# Reading mutations in a nanobody against a high-potential iron-sulfur protein

The target is a high-potential iron-sulfur protein from Comamonadaceae.

Target sequence: MVDEKEPQAVTLSYVSDASRVDKTKFPAYAAGSRCSTCALYQGAPSDASGPCPLFQGKRVAASGWCSAWAKKA

Starting nanobody, numbered sequentially along the chain: QVQLQESGGGLVQAGGSLRLSCAASGNIFSNYNLGWYRQAPGKEREFVAGIIRGRLFYADSVKGRFTISRDNAKNTVYLQMNSLKPEDTAVYYCAANDIRTGELYWGQGTQVTVSS

The predicted pose of the binder on its target:
């Protein structure tokens, strides 16, 4: 599991719960933006966590978010 | 919208170098996260290097060997790959992610093969 305090996570502003996203720092943040809705997320729909390529395949929380969040097509 | 086209892949001996280019059809310099990903046969696509909110990021496996850069006038992203290893063999994809909308654009990929 990715730790919010590790260097890559700090730099990407990763949080394990998207409700904690700093909306003053990320004013374009929209509800529903989380790892489970991210195009880069590699977990299954029912998983509580899944692999993310931005963290070398380490698991991110499905309810998490980072500043590199990408919308699914 | 944004279309991305990779070039510069090929066959190279271990220890060699390649430079990948990613030409964009639209302006990608101010509102996009930019990156290179790779996918080896039977593996998940993995992050290689990126310019994310203006900062450079590298996967641990490529730090010190690969350098990402961009040329805003040419609307192009580069990946300089040095000291190549057989483990770097993969299809390399360029990606651009609109920071405001979340829209993600991928290139078609370019094959890099590193022989021992």
């Amino acid at each position: 599991m990715v730790d919010e305090k590790e260097p890559q996570a700090v730099t990407l502003s990763y949080v394990s719960d998207a409700s904690r996203v700093d909306k003053t720092k990320f004013p374009a943040y929209a509800a529903g933006s989380r790892c489970s809705t991210c195009a880069l997320y590699q977990g299954a729909p029912s998983d509580a966590s899944g692999p993310c390529p931005l963290f070398q395949g380490k698991r991110v929380a499905a309810s998490g978010w980072c500043s590199a969040w990408a919308k699914k097509a | 919208q944004v279309q991305l086209q990779e070039s510069g892949g090929g066959l190279v001996q271990a220890g060699g170098s390649l430079r990948l280019s990613c030409a964009a059809s639209g302006n990608i310099f101010s509102n996009y996260n930019l990156g290179w990903y790779r996918q080896a046969p039977g593996k998940e696509r993995e992050f290689v290097a990126g310019i994310i909110r203006g900062r450079l990021f590298y996967a641990d496996s490529v730090k010190g060997r690969f350098t990402i850069s961009r040329d805003n006038a040419k609307n192009t992203v580069y990946l300089q790959m040095n000291s190549l290893k057989p483990e770097d063999t993969a299809v390399y994809y360029c990606a651009a992610n609109d920071i405001r909308t979340g829209e993600l654009y991928w290139g078609q990929g370019t094959q890099v093969t590193v022989s021992s």

All structures and binding effects described here are predicted by computation, and none is measured in a laboratory.

## Trial 1: isoleucine 52 to valine

What happens when isoleucine 52, in the nanobody's CDR2 loop, becomes valine?

Prediction: The mutation is disfavored by the calculation, so the starting design remains the parent on which trials build. Ile52 rests against the target's Leu12 and Ala68, whereas the valine variant has no reliable binding pose. Valine is one carbon shorter and may underfill this hydrophobic spot.

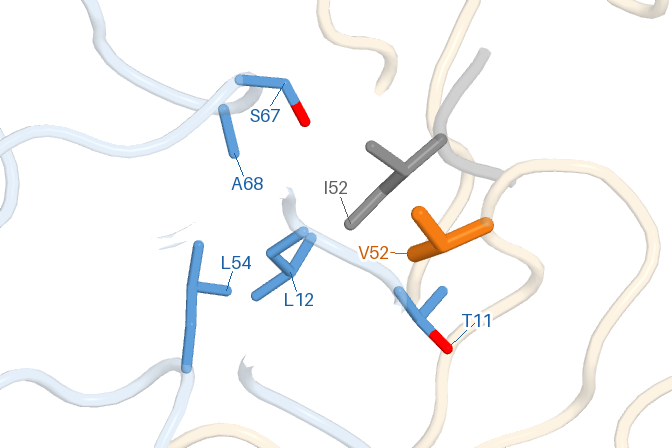
Isoleucine 52 to valine, with the old side chain gray, the new one orange, and target residues including Leu12 and Ala68 blue. In every panel, a dashed line is a polar contact in that particular model; the discussion ignores those that don't recur across predictions.

## Trial 2: leucine 104 to isoleucine

How does the nanobody fare with leucine 104, in CDR3, changed to isoleucine?

Prediction: The calculation disfavors it. Leu104 lies against the target's Ala70, but the variant cannot be placed with confidence. Isoleucine is the same size yet branches nearer the backbone, which may spoil the fit.

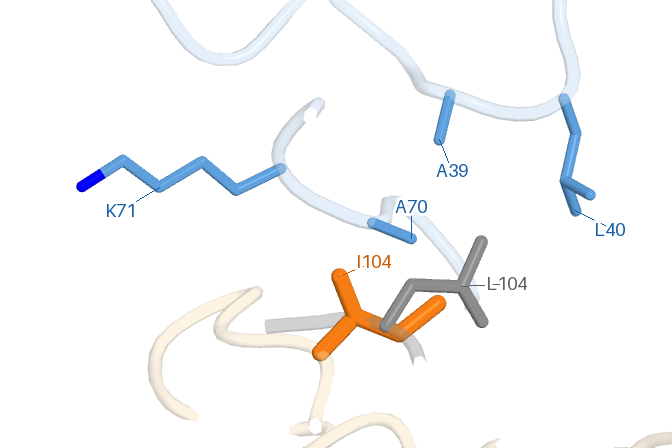
Leucine 104 to isoleucine, near the target's Leu40 and Ala70.

## Trial 3: glycine 102 to serine

What follows from mutating glycine 102 to serine in CDR3?

Prediction: Serine is disfavored. Gly102 forms a backbone-to-backbone hydrogen bond with the target's Lys71, and with serine the pose becomes uncertain. Serine could in principle make the same bond, so the contacts leave this unexplained.

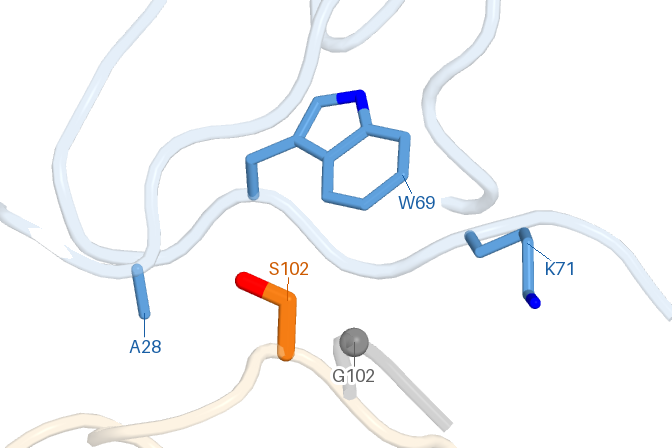
Glycine 102 to serine, beside the target's Trp69 and Lys71.

## Trial 4: glutamate 103 to arginine

What is the effect of changing CDR3's glutamate 103 to arginine?

Prediction: The calculation favors the parent. Glu103 forms a salt bridge with the target's Lys71, while the arginine variant lacks a dependable pose. Reversing the charge probably turns attraction into repulsion.

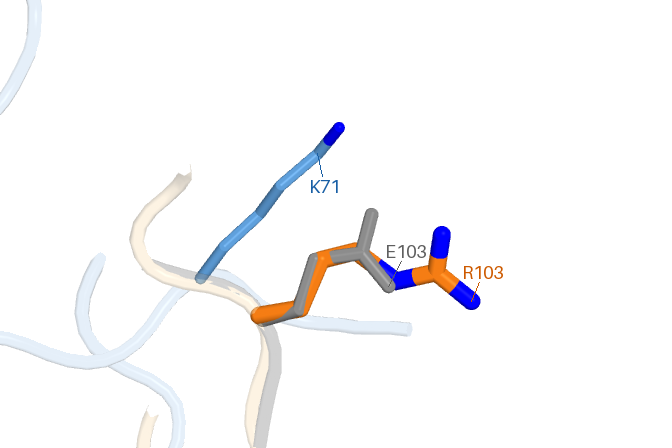
Glutamate 103 to arginine, overlaid on the parent's pose by the target's Lys71.

## Trial 5: threonine 101 to proline

How does threonine 101 to proline, also in CDR3, compare with the parent?

Prediction: It is disfavored by the calculation. Thr101 only grazes the target's Trp69 and Lys71, yet with proline no clear binding arrangement emerges. Threonine may matter more to the loop's shape than to direct contact.

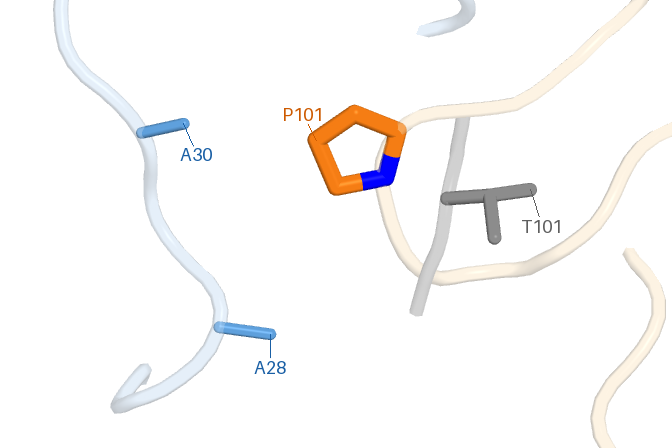
Threonine 101 to proline, with the target's Ala28 and Ala30.

## Trial 6: isoleucine 52 to methionine

What does isoleucine 52 to methionine do in CDR2?

Prediction: The calculation has no real preference, and the parent stays. Met52 keeps the contact with the target's Leu12 and exchanges Ala68 for Leu54. Together with the valine result, this suggests that the site needs enough hydrophobic bulk but accepts more than one shape.

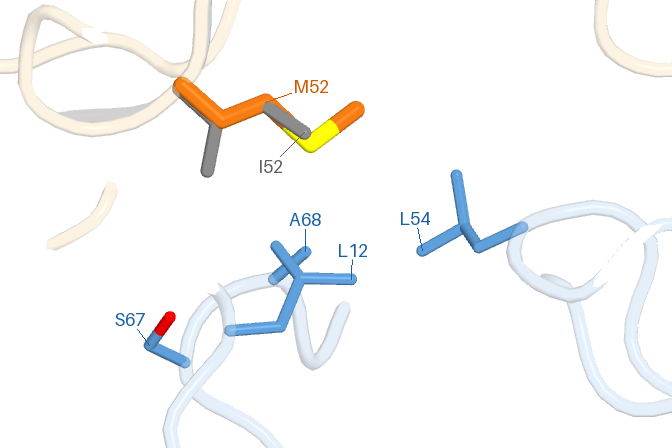
Isoleucine 52 to methionine, among the target's Leu12, Leu54 and Ala68.

## Trial 7: glycine 102 to arginine

What happens when CDR3's glycine 102 becomes arginine?

Prediction: Arginine is favored by the calculation, and this variant becomes the parent. Arg102 retains glycine's backbone bond to the target's Lys71. It also lies along Trp69 and Lys71 and hydrogen-bonds to the backbone of Ser67 and Trp69. Its long side chain ends in hydrogen-bond donors, which likely reach backbone oxygens too distant for serine.

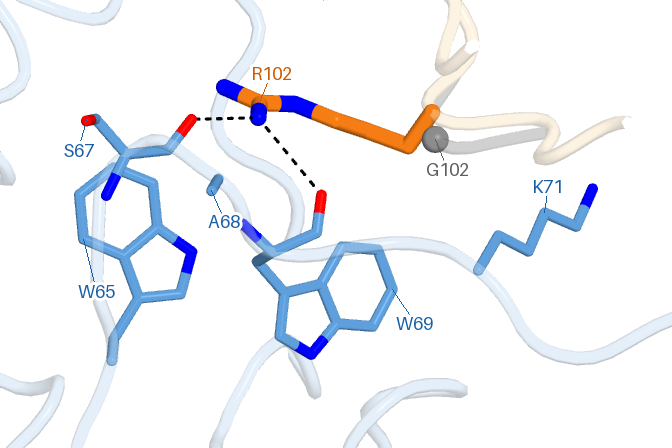
Glycine 102 to arginine, alongside the target's Ser67, Trp69 and Lys71.

## Trial 8: arginine 102 to methionine

With that parent, what comes of mutating arginine 102 to methionine?

Prediction: The calculation disfavors methionine, so arginine stays. Met102 keeps the backbone bond to the target's Lys71 and leans on Ala28 and Trp69, but the hydrogen bonds to Ser67 and Trp69 disappear. Arginine's polar tip therefore seems to matter beyond its length.

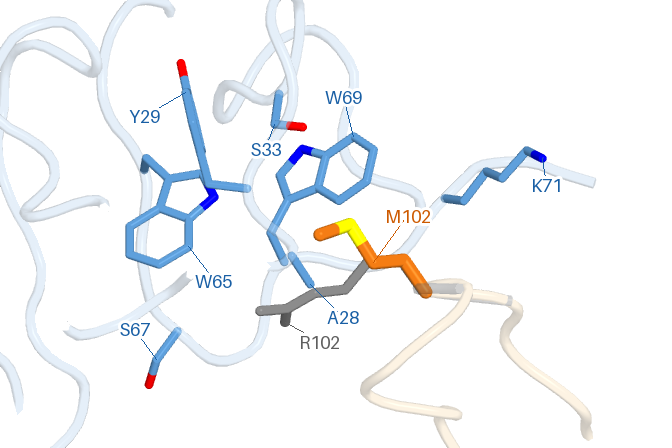
Arginine 102 to methionine, near the target's Ala28, Ser67, Trp69 and Lys71.

## Trial 9: glutamate 103 to tyrosine

How does the design respond to glutamate 103 to tyrosine in CDR3?

Prediction: This mutation is disfavored. Tyr103 rests against the target's Lys71 but cannot form glutamate's salt bridge. With both a positive and a neutral replacement faring worse, negative charge appears to be what this position supplies.

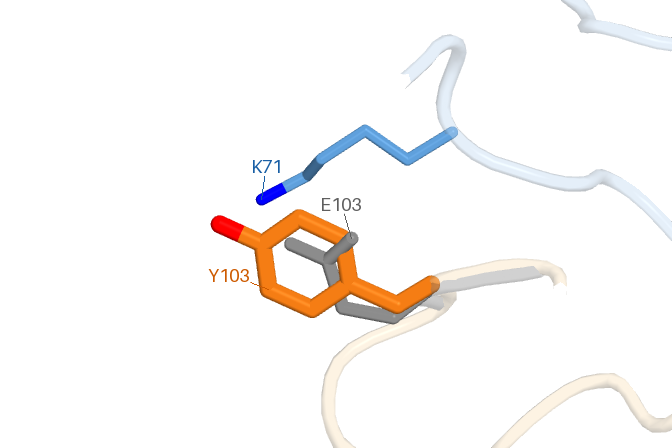
Glutamate 103 to tyrosine, next to the target's Lys71.

## Trial 10: tyrosine 58 to serine

What results from changing tyrosine 58 to serine in CDR2?

Prediction: The parent is favored over the variant. Tyr58 brushes the target's Gln56, while Ser58 makes no lasting contact. The nanobody's Asp60 also loses a backbone hydrogen bond that it makes to Gln56 in this parent. The effect may be indirect, through a shift in the neighboring backbone.

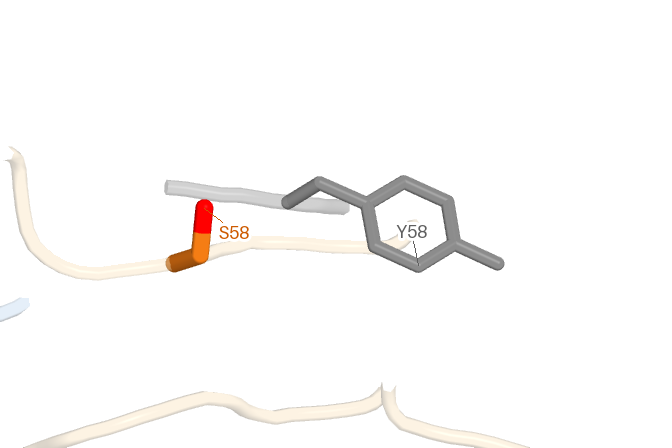
Tyrosine 58 to serine, with no target residue close enough to be drawn.

## Trial 11: phenylalanine 57 to tyrosine

What is the outcome of phenylalanine 57 to tyrosine in CDR2?

Prediction: The calculation strongly disfavors it. Phe57 sits against Gln8, Thr11 and Leu12 on a target helix, and the tyrosine variant has no trustworthy pose. The added hydroxyl may be too bulky or too polar for this surface.

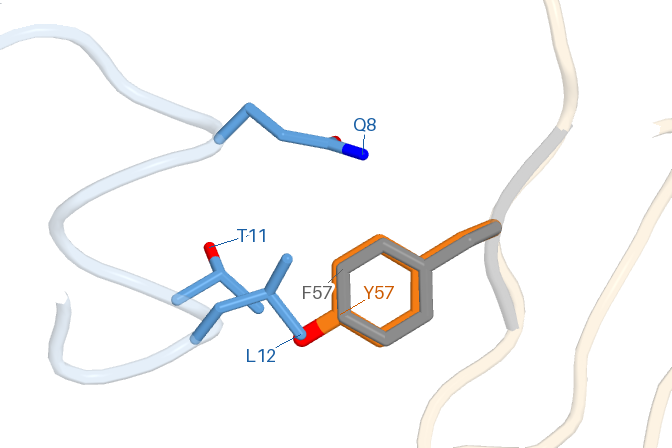
Phenylalanine 57 to tyrosine, overlaid on the parent's pose against the target's Gln8, Thr11 and Leu12.

## Trial 12: asparagine 33 to glycine

How does asparagine 33 to glycine, in CDR1, affect the design?

Prediction: Glycine is heavily disfavored. Asn33 makes only glancing contact with the target's Ser67 and Ala68, yet without it the complex is no longer confidently modelled. Such light contact hardly explains the drop, though glycine might loosen the nanobody's own structure.

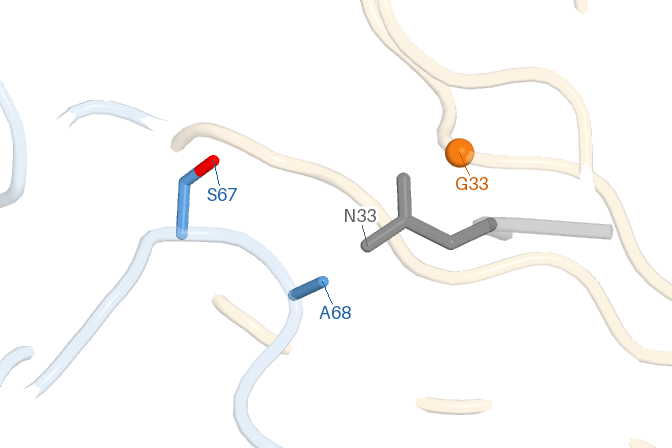
Asparagine 33 to glycine, near the target's Ser67 and Ala68.

## Trial 13: leucine 104 to isoleucine

What does leucine 104 to isoleucine do now that the parent carries Arg102?

Prediction: It is strongly disfavored by the calculation. Leu104 again meets the target's Ala70, and isoleucine again leaves the pose in doubt. A setback in both parents suggests that leucine's shape matters here.

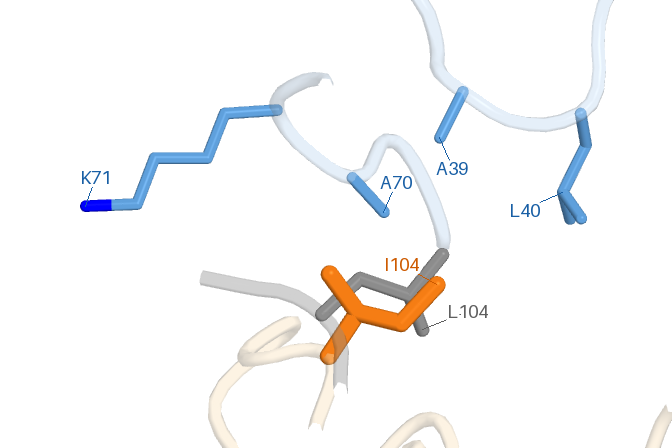
Leucine 104 to isoleucine, by the target's Ala39, Leu40, Ala70 and Lys71.

## Trial 14: threonine 101 to asparagine

What happens with threonine 101 to asparagine in CDR3?

Prediction: The calculation disfavors this by a wide margin. Thr101 just skims the target's Lys71, but the asparagine variant finds no convincing pose. The contacts offer little explanation. Since proline is also disfavored, threonine may help hold the loop in position.

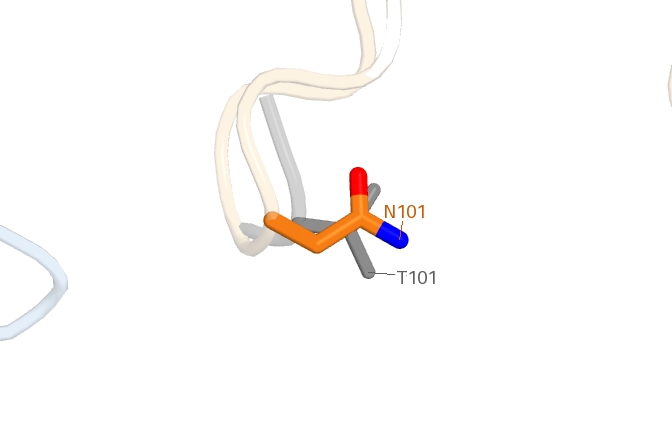
Threonine 101 to asparagine, overlaid on the parent's pose, with no target residue near enough to be shown.

## Trial 15: phenylalanine 57 to leucine

How does phenylalanine 57 to leucine in CDR2 turn out?

Prediction: The calculation favors leucine, which joins Arg102 in the new parent. Leu57 touches the same target residues as phenylalanine: Gln8, Thr11 and Leu12. Given the tyrosine result, a smaller nonpolar side chain may fit the helix more comfortably, although the contacts do not show why. The nanobody's Asp60 loses its backbone bond to the target's Gln56, so that loss alone need not set a design back.

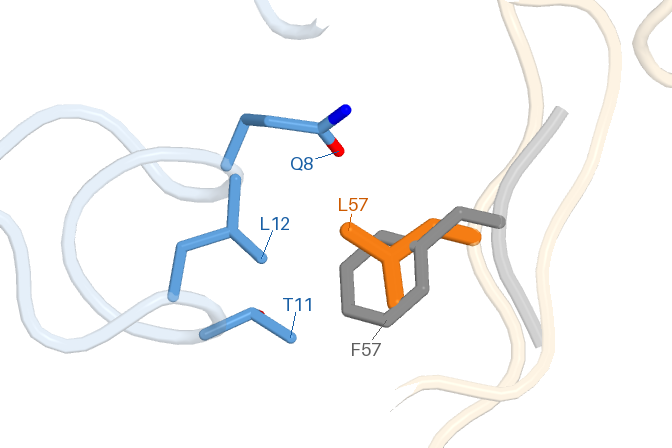
Phenylalanine 57 to leucine, against the target's Gln8, Thr11 and Leu12.

## Trial 16: tyrosine 58 to asparagine

What comes of tyrosine 58 to asparagine in CDR2?

Prediction: It is neither favored nor disfavored, and the parent keeps tyrosine. Here Tyr58 grazes the target's Gln8, while Asn58 has no persistent contact. The ring seems dispensable in this parent. Serine was tried in a different one, so the two replacements cannot be compared directly.

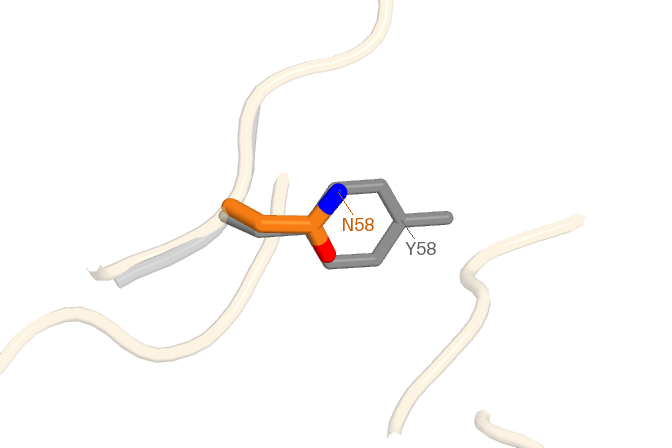
Tyrosine 58 to asparagine, with no target residue within drawing distance.

## Trial 17: alanine 59 to histidine

What does alanine 59 to histidine do in CDR2?

Prediction: Histidine is favored by the calculation and is kept. Ala59 scarcely reaches the target's Gln56, whereas His59 rests against it and forms a hydrogen bond. The nanobody's Asp60 regains its backbone bond to Gln56 and adds further hydrogen bonding and packing there. The larger, polar side chain probably suits the glutamine's amide and helps settle its own neighbor.

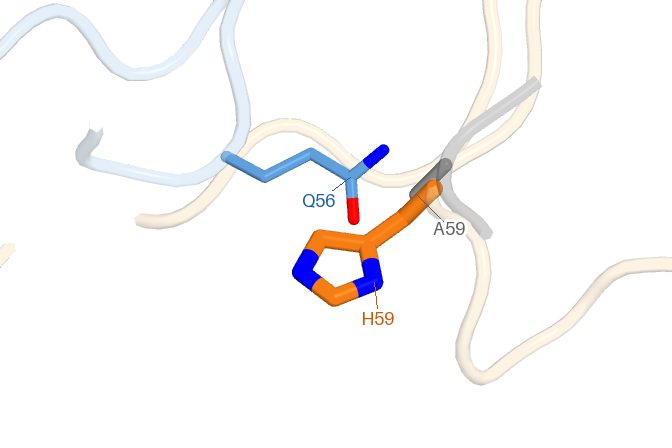
Alanine 59 to histidine, beside the target's Gln56.

## The resulting design

The best design carries glycine 102 to arginine, phenylalanine 57 to leucine and alanine 59 to histidine. The calculation strongly favors it over the starting nanobody and models its interface with confidence.

Final sequence: QVQLQESGGGLVQAGGSLRLSCAASGNIFSNYNLGWYRQAPGKEREFVAGIIRGRLLYHDSVKGRFTISRDNAKNTVYLQMNSLKPEDTAVYYCAANDIRTRELYWGQGTQVTVSS

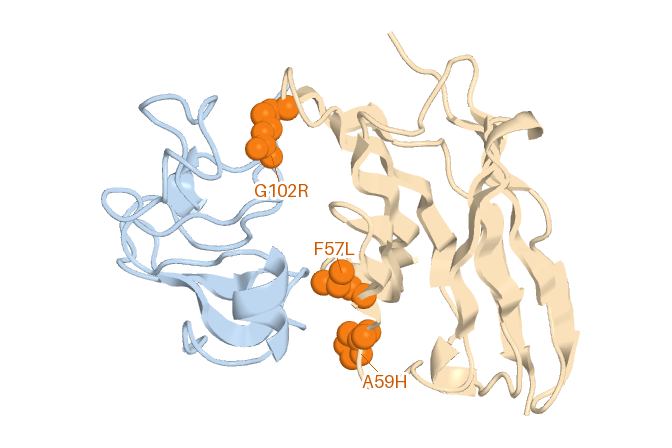
The whole final complex, with the target pale blue, the nanobody pale orange and the mutated side chains as orange spheres.

## What this target wants from a binder

In CDR3, the predictions favor a long hydrogen-bond donor at position 102, where arginine reaches the backbone of the target's Ser67 and Trp69. They also favor a negative charge at 103, facing the target's Lys71, and leucine at 104, against its Leu40 and Ala70.

In CDR2, they favor nonpolar side chains against the target's helix: isoleucine or methionine at 52, and leucine at 57. Histidine is preferred over alanine at 59, where it joins the nanobody's Asp60 in hydrogen bonding to the target's Gln56.

The nanobody's framework also carries part of the modelled interface. Tyr37, Phe47 and Trp106 cover the target's hydrophobic Leu40, Pro53 and Leu54, while Glu44 and Arg45 meet its Gln42. No trial varies these positions, so their preferences remain open.

The predictions argue against valine at 52, tyrosine at 57, serine at 58, serine or methionine at 102, losing the negative charge at 103, and isoleucine at 104. They also favor keeping the nanobody's Asn33 and Thr101, which make little contact with the target yet tolerate none of the replacements tried.